# Fitting a minibinder to the Enterococcus protein UAS_00850

A methionine on a helix, flanked by greasy and charged neighbors, marks the binding site on the Enterococcus UPF0223 protein UAS_00850. Loop residues near the target's N-terminus complete the surface.

Target sequence: MQEYQYPLDLDWSTSEMVVVMKMWEVLEAANEEGVQVADFLQAYQKFKEVVPAIGEERRLGREFEKSSGYSLYHTVKAVKEQGTGRFKMGGETKKGRKK

Starting minibinder, 87 residues: SNLPKAIRMYRMLKQQIRDIIREFGKTSTEEEVAEVKAEGAKALEEFARRVEAKGDSVTVDDLIQIYAEVFTPVVEKVKEIRARQAQ

Backbone model:
């Protein structure tokens, strides 16, 4: 079992921490068992409200990726590209025509 | 069941508290570190208690909420001590 940490900022309020932790949780789900695209994108939108600066978003995403192996950037891009339904990174996802 | 996620999050909380104590200890007295260690132990115990109280019905959102709530006093203790050090 892989052990890693959710990147957290000690200056966040409890409620901001909950929002950011939800981002990490849906990112895990997208890379493990799958997640509804709508749920992922909602979490990402709320995360951007807490972390609006793209530089800080990239720093946190790289920090999480170093310990988890899960890329915030690539997962967000792939989820947006799919647009709807249930998403799982690198799994048996349809690439338009595979059956 | 969310039990595997609960176990994973407990381990994450434990490691995060250990990392805070290690970093905090670089610029703190043994007594100050002991205060943070005590708060960390309470947080871990409280996480386990709340997860058990939720039982088999615990949701991932419950786990996130519990984590954030039990972790907050650890963060507050660190900030309290840092404020004392700045005096």
């Amino acid at each position: 079992m892989q052990e890693y940490q959710y990147p957290l900022d000690l200056d966040w309020s409890t409620s901001e921490m909950v929002v950011v932790m939800k981002m990490w949780e849906v990112l895990e789900a997208a890379n493990e068992e799958g997640v509804q695209v709508a749920d992922f994108l909602q979490a990402y939108q709320k995360f951007k409200e807490v972390v609006p600066a793209i530089g800080e978003e990239r720093r946190l995403g790289r920090e999480f990726e170093k310990s988890s192996g899960y890329s915030l950037y690539h997962t967000v891009k792939a989820v947006k590209e799919q647009g709807t339904g249930r998403f799982k990174m690198g799994g048996e996802t349809k690439k338009g025509r595979k059956k | 069941s969310n039990l595997p996620k609960a176990i994973r999050m407990y381990r994450m909380l434990k490691q995060q508290i250990r990392d805070i104590i290690r970093e905090f200890g670089k610029t703190s007295t043994e007594e100050e570190v002991a205060e943070v260690k005590a708060e960390g132990a309470k947080a871990l115990e409280e996480f386990a208690r709340r997860v058990e109280a939720k039982g088999d019905s615990v949701t991932v959102d419950d786990l996130i909420q519990i984590y954030a709530e039990v972790f907050t006093p650890v963060v507050e203790k660190v900030k309290e001590i840092r404020a004392r050090q700045a005096q």

Nothing here is measured: the structures are predicted, and each outcome comes from comparing computed interfaces. The binder faces the target with helices 1 and 3. Each variant carries replacements in the parent sequence, meaning the best binder so far, and only an improvement is carried forward.

## Helix 1 and the target's N-terminal loop

Binder Arg8 hydrogen-bonds to target Tyr4 and pairs with its Glu28 and Glu32, while binder Gln16 bonds to the target's Tyr6 backbone. Is R8K+Q16A harmful or helpful to the modelled complex?

Result: Harmful, by prediction. Lys8 rests on target Tyr4 and keeps only the Glu28 salt bridge. Ala16 has no steady contact, though binder Ile20 now meets target Leu10. The lost polar links may explain the decline.

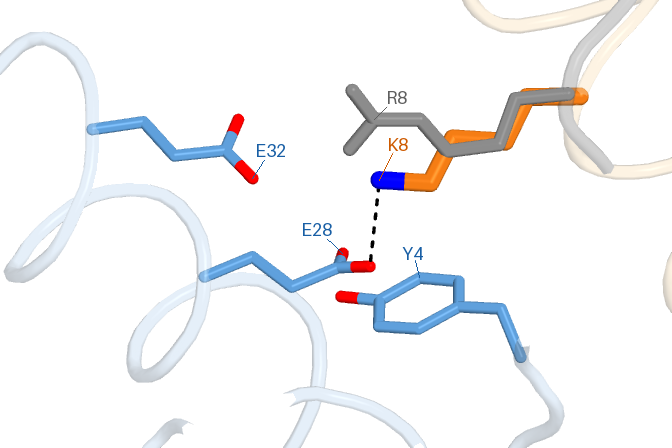
R8K near target Tyr4, Glu28 and Glu32, with the old side chain gray, the new one orange and target residues blue. Here and below, any dashes link polar atoms that lie close in one sampled model; the discussion ignores those that don't recur across predictions.

Binder Lys5 forms salt bridges with target Glu25 and Glu33, and binder Gln15 lies against target Gln5. How is predicted binding affected by K5Y+Q15T?

Result: Positively, and this becomes the parent sequence. Tyr5 hydrogen-bonds to target Tyr6, and Thr15 still meets target Gln5. Binder Met12 and Asp19 lose their respective contacts with target Tyr4 and Gln5. The new bond may be worth more than salt bridges that compete with water.

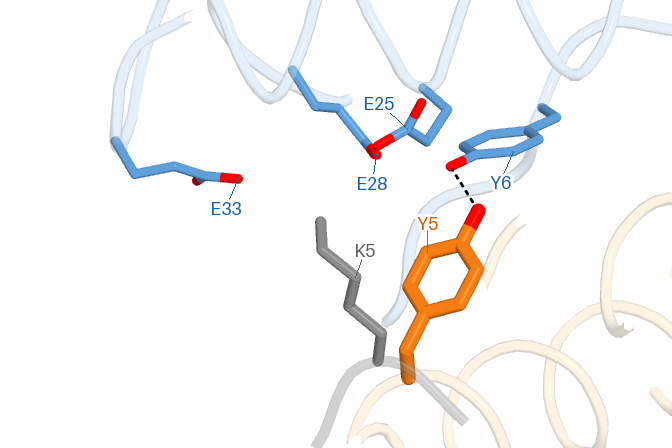
K5Y near target Tyr6, Glu25, Glu28 and Glu33.

## Helix 3 and the polar rim

Binder Asp61 pairs with target Lys22, and binder Val75 sits against target Leu10. Does D61N+V75L make the binder stick better in the model?

Result: No, predicted binding worsens. Asn61 hydrogen-bonds to the same lysine, and Leu75 keeps the leucine contact. Losing the charge pair is a plausible cost, though the larger side chain at 75 could contribute.

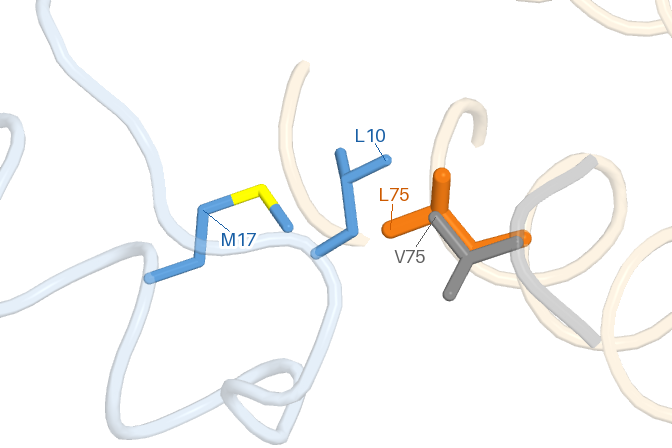
V75L beside target Leu10 and Met17.

Binder Thr15 contacts target Gln5, and binder Thr72 hydrogen-bonds to target Thr14. What is the computed verdict on T15Q+T72S: tighter, looser or the same?

Result: About the same. Gln15 keeps its partner, while Ser72 only grazes target Thr14. Since restoring glutamine shows little cost here, Tyr5 probably accounts for the earlier gain.

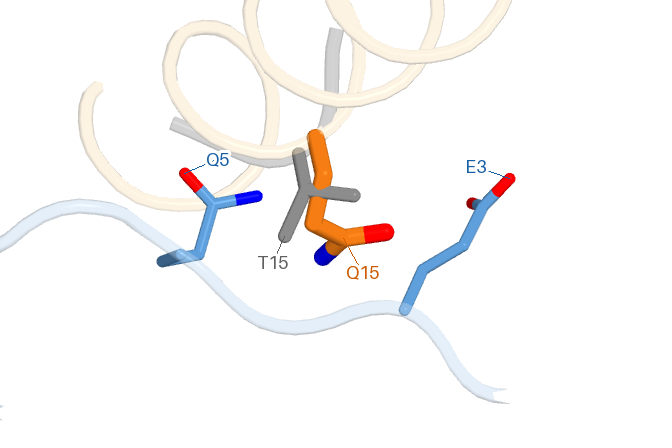
T15Q beside target Glu3 and Gln5.

Binder Phe71 nestles against target Leu8, Leu10 and Met17, and binder Lys79 hydrogen-bonds to the target's Leu10 backbone. Is F71M+K79F a weaker or stronger predicted partner?

Result: Far weaker, the prediction suggests. No reliable arrangement of the complex emerges, so contacts cannot show which replacement is responsible.

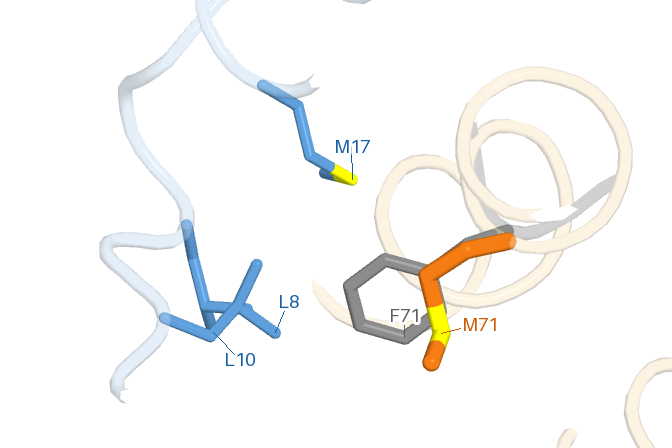
F71M among target Leu8, Leu10 and Met17.

Binder Arg11 just brushes target Glu3, while binder Lys79 bonds to the target's Leu10 backbone. With R11K+K79M, is modelled binding tightened or loosened?

Result: Greatly loosened, by the look of the model. Lys11 gains a salt bridge with target Glu3, but Met79 only skims target Leu10 and Asp11. Methionine's side chain cannot donate a hydrogen bond, which may matter more than the new charge pair.

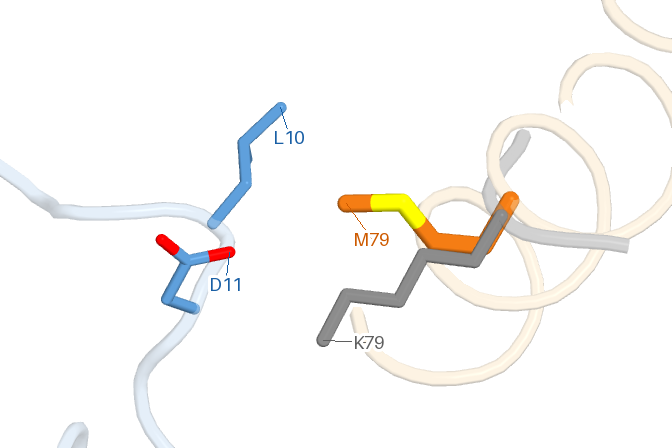
K79M beside target Leu10 and Asp11.

## The charge pairs and their neighbors

Binder Arg8 lies against target Tyr4, hydrogen-bonds to it and pairs with target Glu28. Binder Ile20 touches target Leu10. Is R8K+I20V expected to harm or help the complex?

Result: Neither; the prediction is roughly neutral. Lys8 keeps those interactions and also reaches target Met1, and Val20 retains its contact. Preserving positive charge and greasy character seems sufficient here.

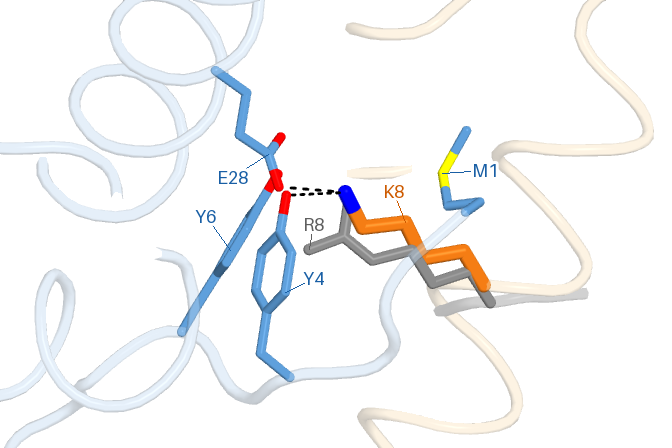
R8K among target Met1, Tyr4, Tyr6 and Glu28.

Binder Asp61 forms a salt bridge with target Lys22, and binder Lys79 holds the target's Leu10 backbone. How does D61K+K79W affect predicted binding?

Result: Very negatively. The binder cannot be placed with confidence. Lys61 might repel target Lys22, and bulky Trp79 might not reproduce the backbone bond, but both explanations are conjecture.

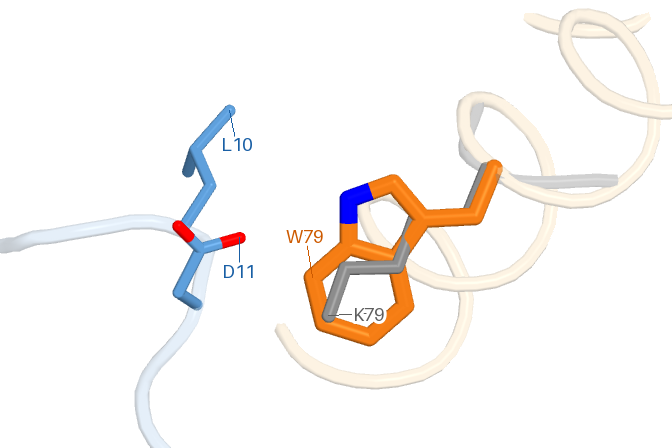
K79W laid onto the parent's pose, near target Leu10 and Asp11.

## The methionine patch and its surroundings

Binder Arg8 engages target Tyr4 and Glu28, and binder Tyr67 leans on target Met21. Does R8K+Y67N give the binder a better predicted grip?

Result: No, computed binding is worse. Lys8 keeps the hydrogen bond and salt bridge, Asn67 still meets the methionine, and binder Tyr5 gains contact with target Glu25. R8K is tolerated alongside I20V, so suspicion falls on placing a polar amide against a greasy side chain.

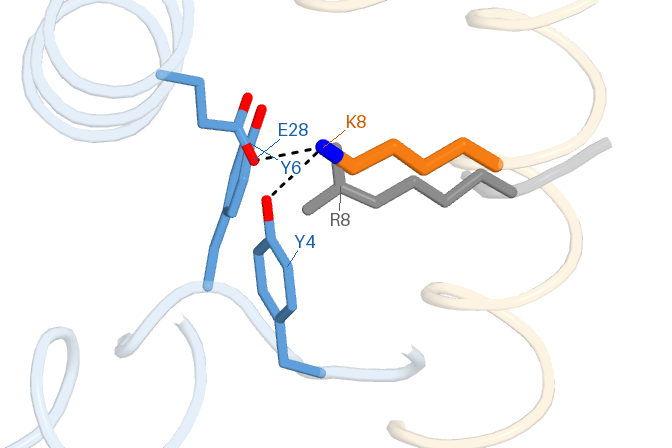
R8K near target Tyr4, Tyr6 and Glu28.

Binder Met9 grazes target Met21, and binder Phe71 spans target Leu8, Leu10 and Met17. Give a verdict on M9L+F71L: is predicted binding tighter, looser or the same?

Result: Tighter in the model, making this the parent sequence. Leu9 lightly touches target Tyr6 and Met21, and Leu71 keeps only target Met17. Binder Tyr5 now also rests against target Tyr6, and binder Met12 gains a backbone hydrogen bond to target Gln5. The leucines may let helix 1 settle against the loop, though neither earns the credit alone.

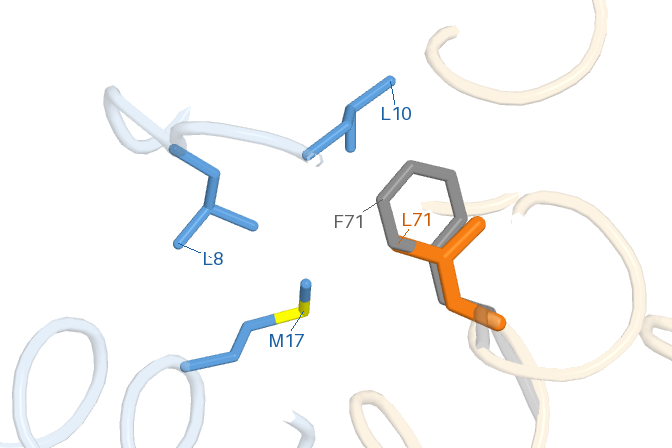
F71L among target Leu8, Leu10 and Met17.

Binder Leu9 skims target Tyr6 and Met21, and binder Leu71 contacts target Met17. Is L9F+L71F expected to be a weaker or stronger partner?

Result: Much weaker, it appears from the prediction. Phe9 presses on both neighbors, Phe71 regains target Leu8 and Leu10, and binder Lys79 recovers its backbone bond. However, binder Tyr5 loses target Tyr6, and binder Asp61 approaches the like-charged target Glu25. The rings may wedge the binder out of its preferred seat, despite adding contacts.

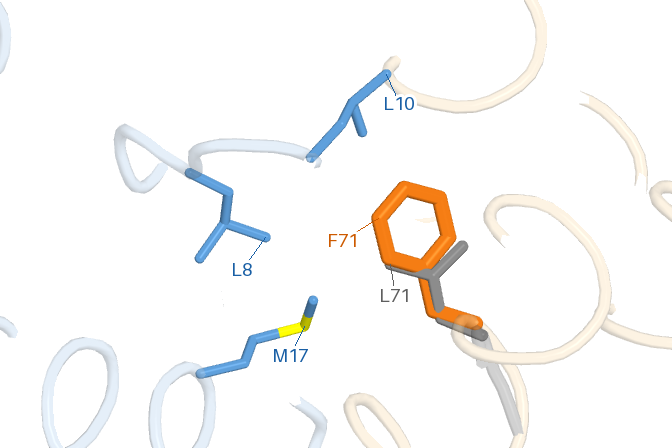
L71F among target Leu8, Leu10 and Met17.

Binder Asp19 has no lasting target contact, and binder Thr72 hydrogen-bonds to target Thr14. Does D19S+T72S tighten or loosen computed binding?

Result: Seemingly neither. Ser19 stays unengaged, and Ser72 only brushes the threonine. Binder Arg8 trades its hydrogen bond to target Tyr4 for a salt bridge with target Glu32, while binder Tyr5 and Met12 add packing. The Thr72 bond again looks dispensable.

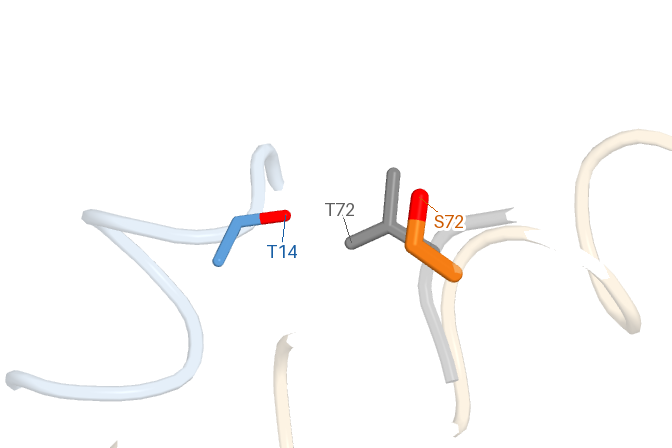
T72S beside target Thr14.

Binder Arg11 pairs with target Glu3, and binder Tyr67 rests on target Met21. Is R11Q+Y67A harmful or helpful to the predicted complex?

Result: Neither; it is roughly neutral. Gln11 lets go, and Ala67 scarcely reaches the methionine. Helix 1 loses several loop contacts but gains others with target Glu25, Glu28 and Glu32, perhaps compensating. The earlier trouble with Asn67 therefore seems more about polarity than a missing ring.

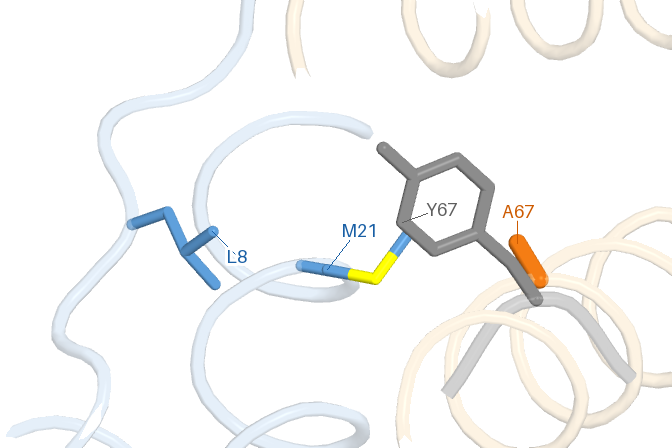
Y67A near target Leu8 and Met21.

Binder Ala68 sits against target Met17, and binder Val75 against target Leu10. How is modelled binding affected by A68D+V75I?

Result: Negatively, by a wide margin, and no trustworthy pose is found. Burying aspartate's charge against methionine would be costly, making it the likelier cause, although Ile75 is not cleared.

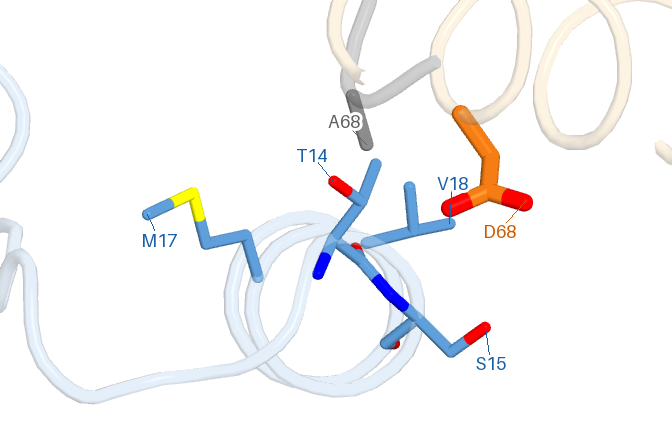
A68D among target Thr14, Ser15, Met17 and Val18.

Binder Pro4 makes no steady target contact, while binder Tyr67 touches target Met21. Is P4K+Y67N predicted to make the binder stick better?

Result: No, predicted binding is far worse. Lys4 finds no partner, and Asn67 stays on the methionine. Helix 1 gains some packing, but binder Met12 loses its backbone bond, and binder Ala68 and Leu71 leave target Met17. Asparagine again looks unsuitable, and replacing proline may add an indirect effect on shape.

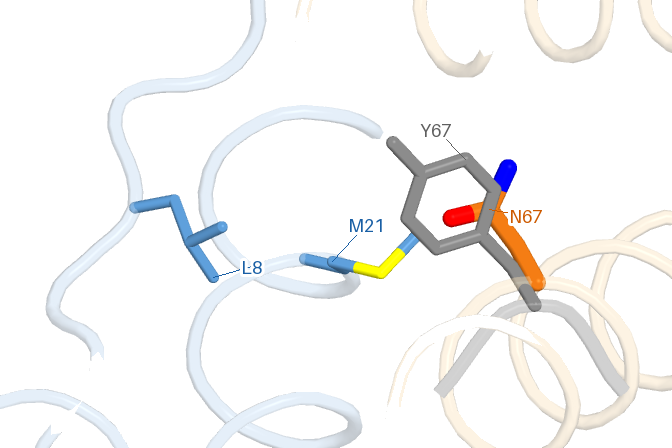
Y67N near target Leu8 and Met21.

## The target's helix face and the loop beside it

Binder Tyr5 bonds to and rests on target Tyr6, and binder Ile64 fits among target Val18, Met21, Lys22 and Glu25. What is the computed verdict on Y5I+I64E: tighter, looser or the same?

Result: Far looser in the model. The binder adopts a different pose in which neither new residue holds a contact. Removing the tyrosine while charging a greasy anchor plausibly undermines both helices' attachment.

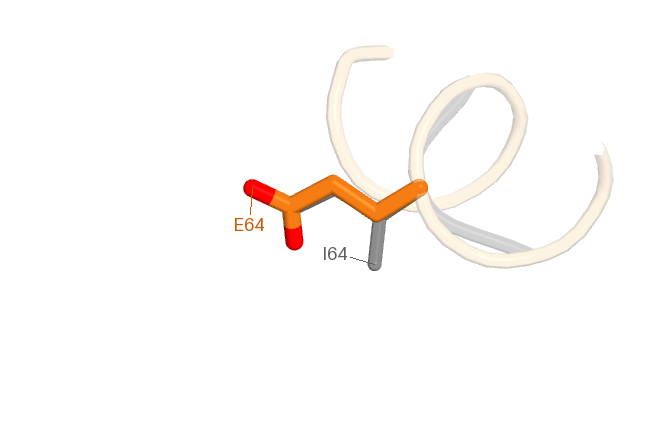
I64E with the parent laid onto the variant's pose and no target residues drawn.

Binder Arg8 engages target Tyr4 and Glu28, and binder Ala68 meets target Met17. Is R8E+A68M a weaker or stronger modelled partner?

Result: Far weaker, the prediction suggests, with no dependable pose. Glu8 could repel target Glu28, and Met68 could overfill a space suited to alanine; either might suffice.

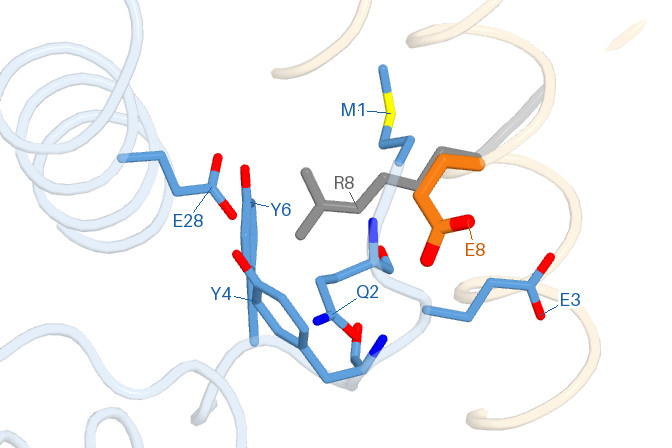
R8E laid onto the parent's pose, near target Glu3, Tyr4, Tyr6 and Glu28.

Binder Ile64 contacts target Val18, Met21, Lys22 and Glu25, while binder Lys79 only grazes target Leu10 and Asp11 in this parent sequence. With I64V+K79H, is predicted binding tightened or loosened?

Result: Loosened, by the look of the model. Val64 keeps only target Val18 and Met21. His79 touches target Leu10 and bonds to its backbone, and binder Gln16 and Leu71 reach target Leu8. These gains may not offset valine's shorter reach or the loss of lysine's charge.

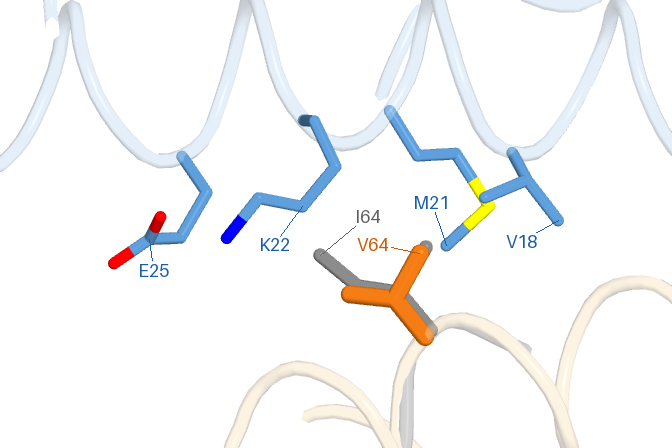
I64V among target Val18, Met21, Lys22 and Glu25.

Binder Tyr5 holds target Tyr6, and binder Ile64 lies among target Val18, Met21, Lys22 and Glu25. Is Y5A+I64M harmful or helpful to the computed complex?

Result: Very harmful, by prediction. Ala5 has no steady contact, and Met64 misses target Val18. Binder Met12 loses its backbone bond, and binder Asp61 nears the like-charged target Glu25. Both the missing ring and methionine's unbranched shape could contribute.

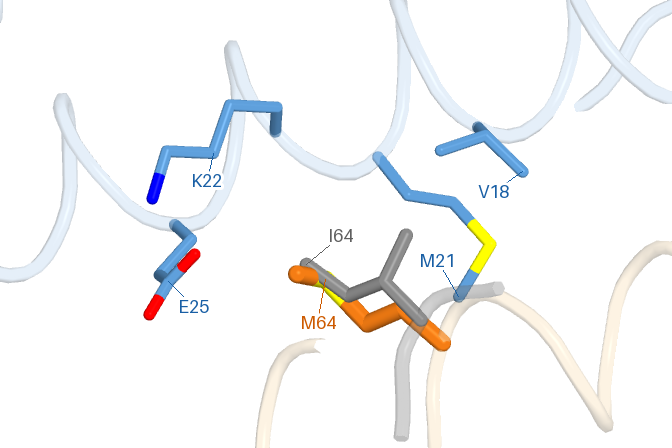
I64M among target Val18, Met21, Lys22 and Glu25.

## The whole interface

The best design carries K5Y+M9L+Q15T+F71L. It is predicted to bind far better than the starting minibinder, and its interface is modelled with confidence.

Final sequence: SNLPYAIRLYRMLKTQIRDIIREFGKTSTEEEVAEVKAEGAKALEEFARRVEAKGDSVTVDDLIQIYAEVLTPVVEKVKEIRARQAQ

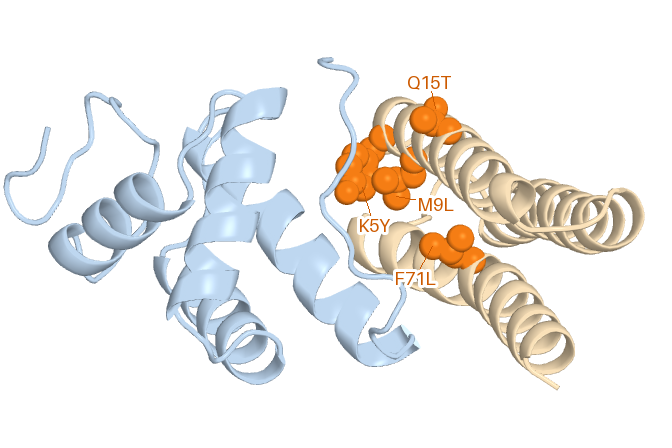
The final complex, with the target pale blue, the binder pale orange and side chains that differ from the start as orange spheres.

On binder helix 1, the predictions favor tyrosine at 5 against target Tyr6, and a positive side chain at 8 reaching target Tyr4 and Glu28. They favor leucines at 9 and 71 together over a pair of phenylalanines.

On binder helix 3, they favor isoleucine at 64 against target Val18 and Met21, a small nonpolar residue at 68 against target Met17, aspartate at 61 opposite target Lys22, and valine at 75 on target Leu10. Every variant replacing binder Lys79 fares worse, although its faint contact in the final design does not explain why. Binder positions 11, 15, 19, 20 and 72 appear more forgiving.

The predictions disfavor negative charge at binder positions 8, 64 and 68, positive charge at 61, bulk at 68, and asparagine at 67, where tyrosine or alanine serves. Because the replacements come in pairs, each preference for a single position remains an inference.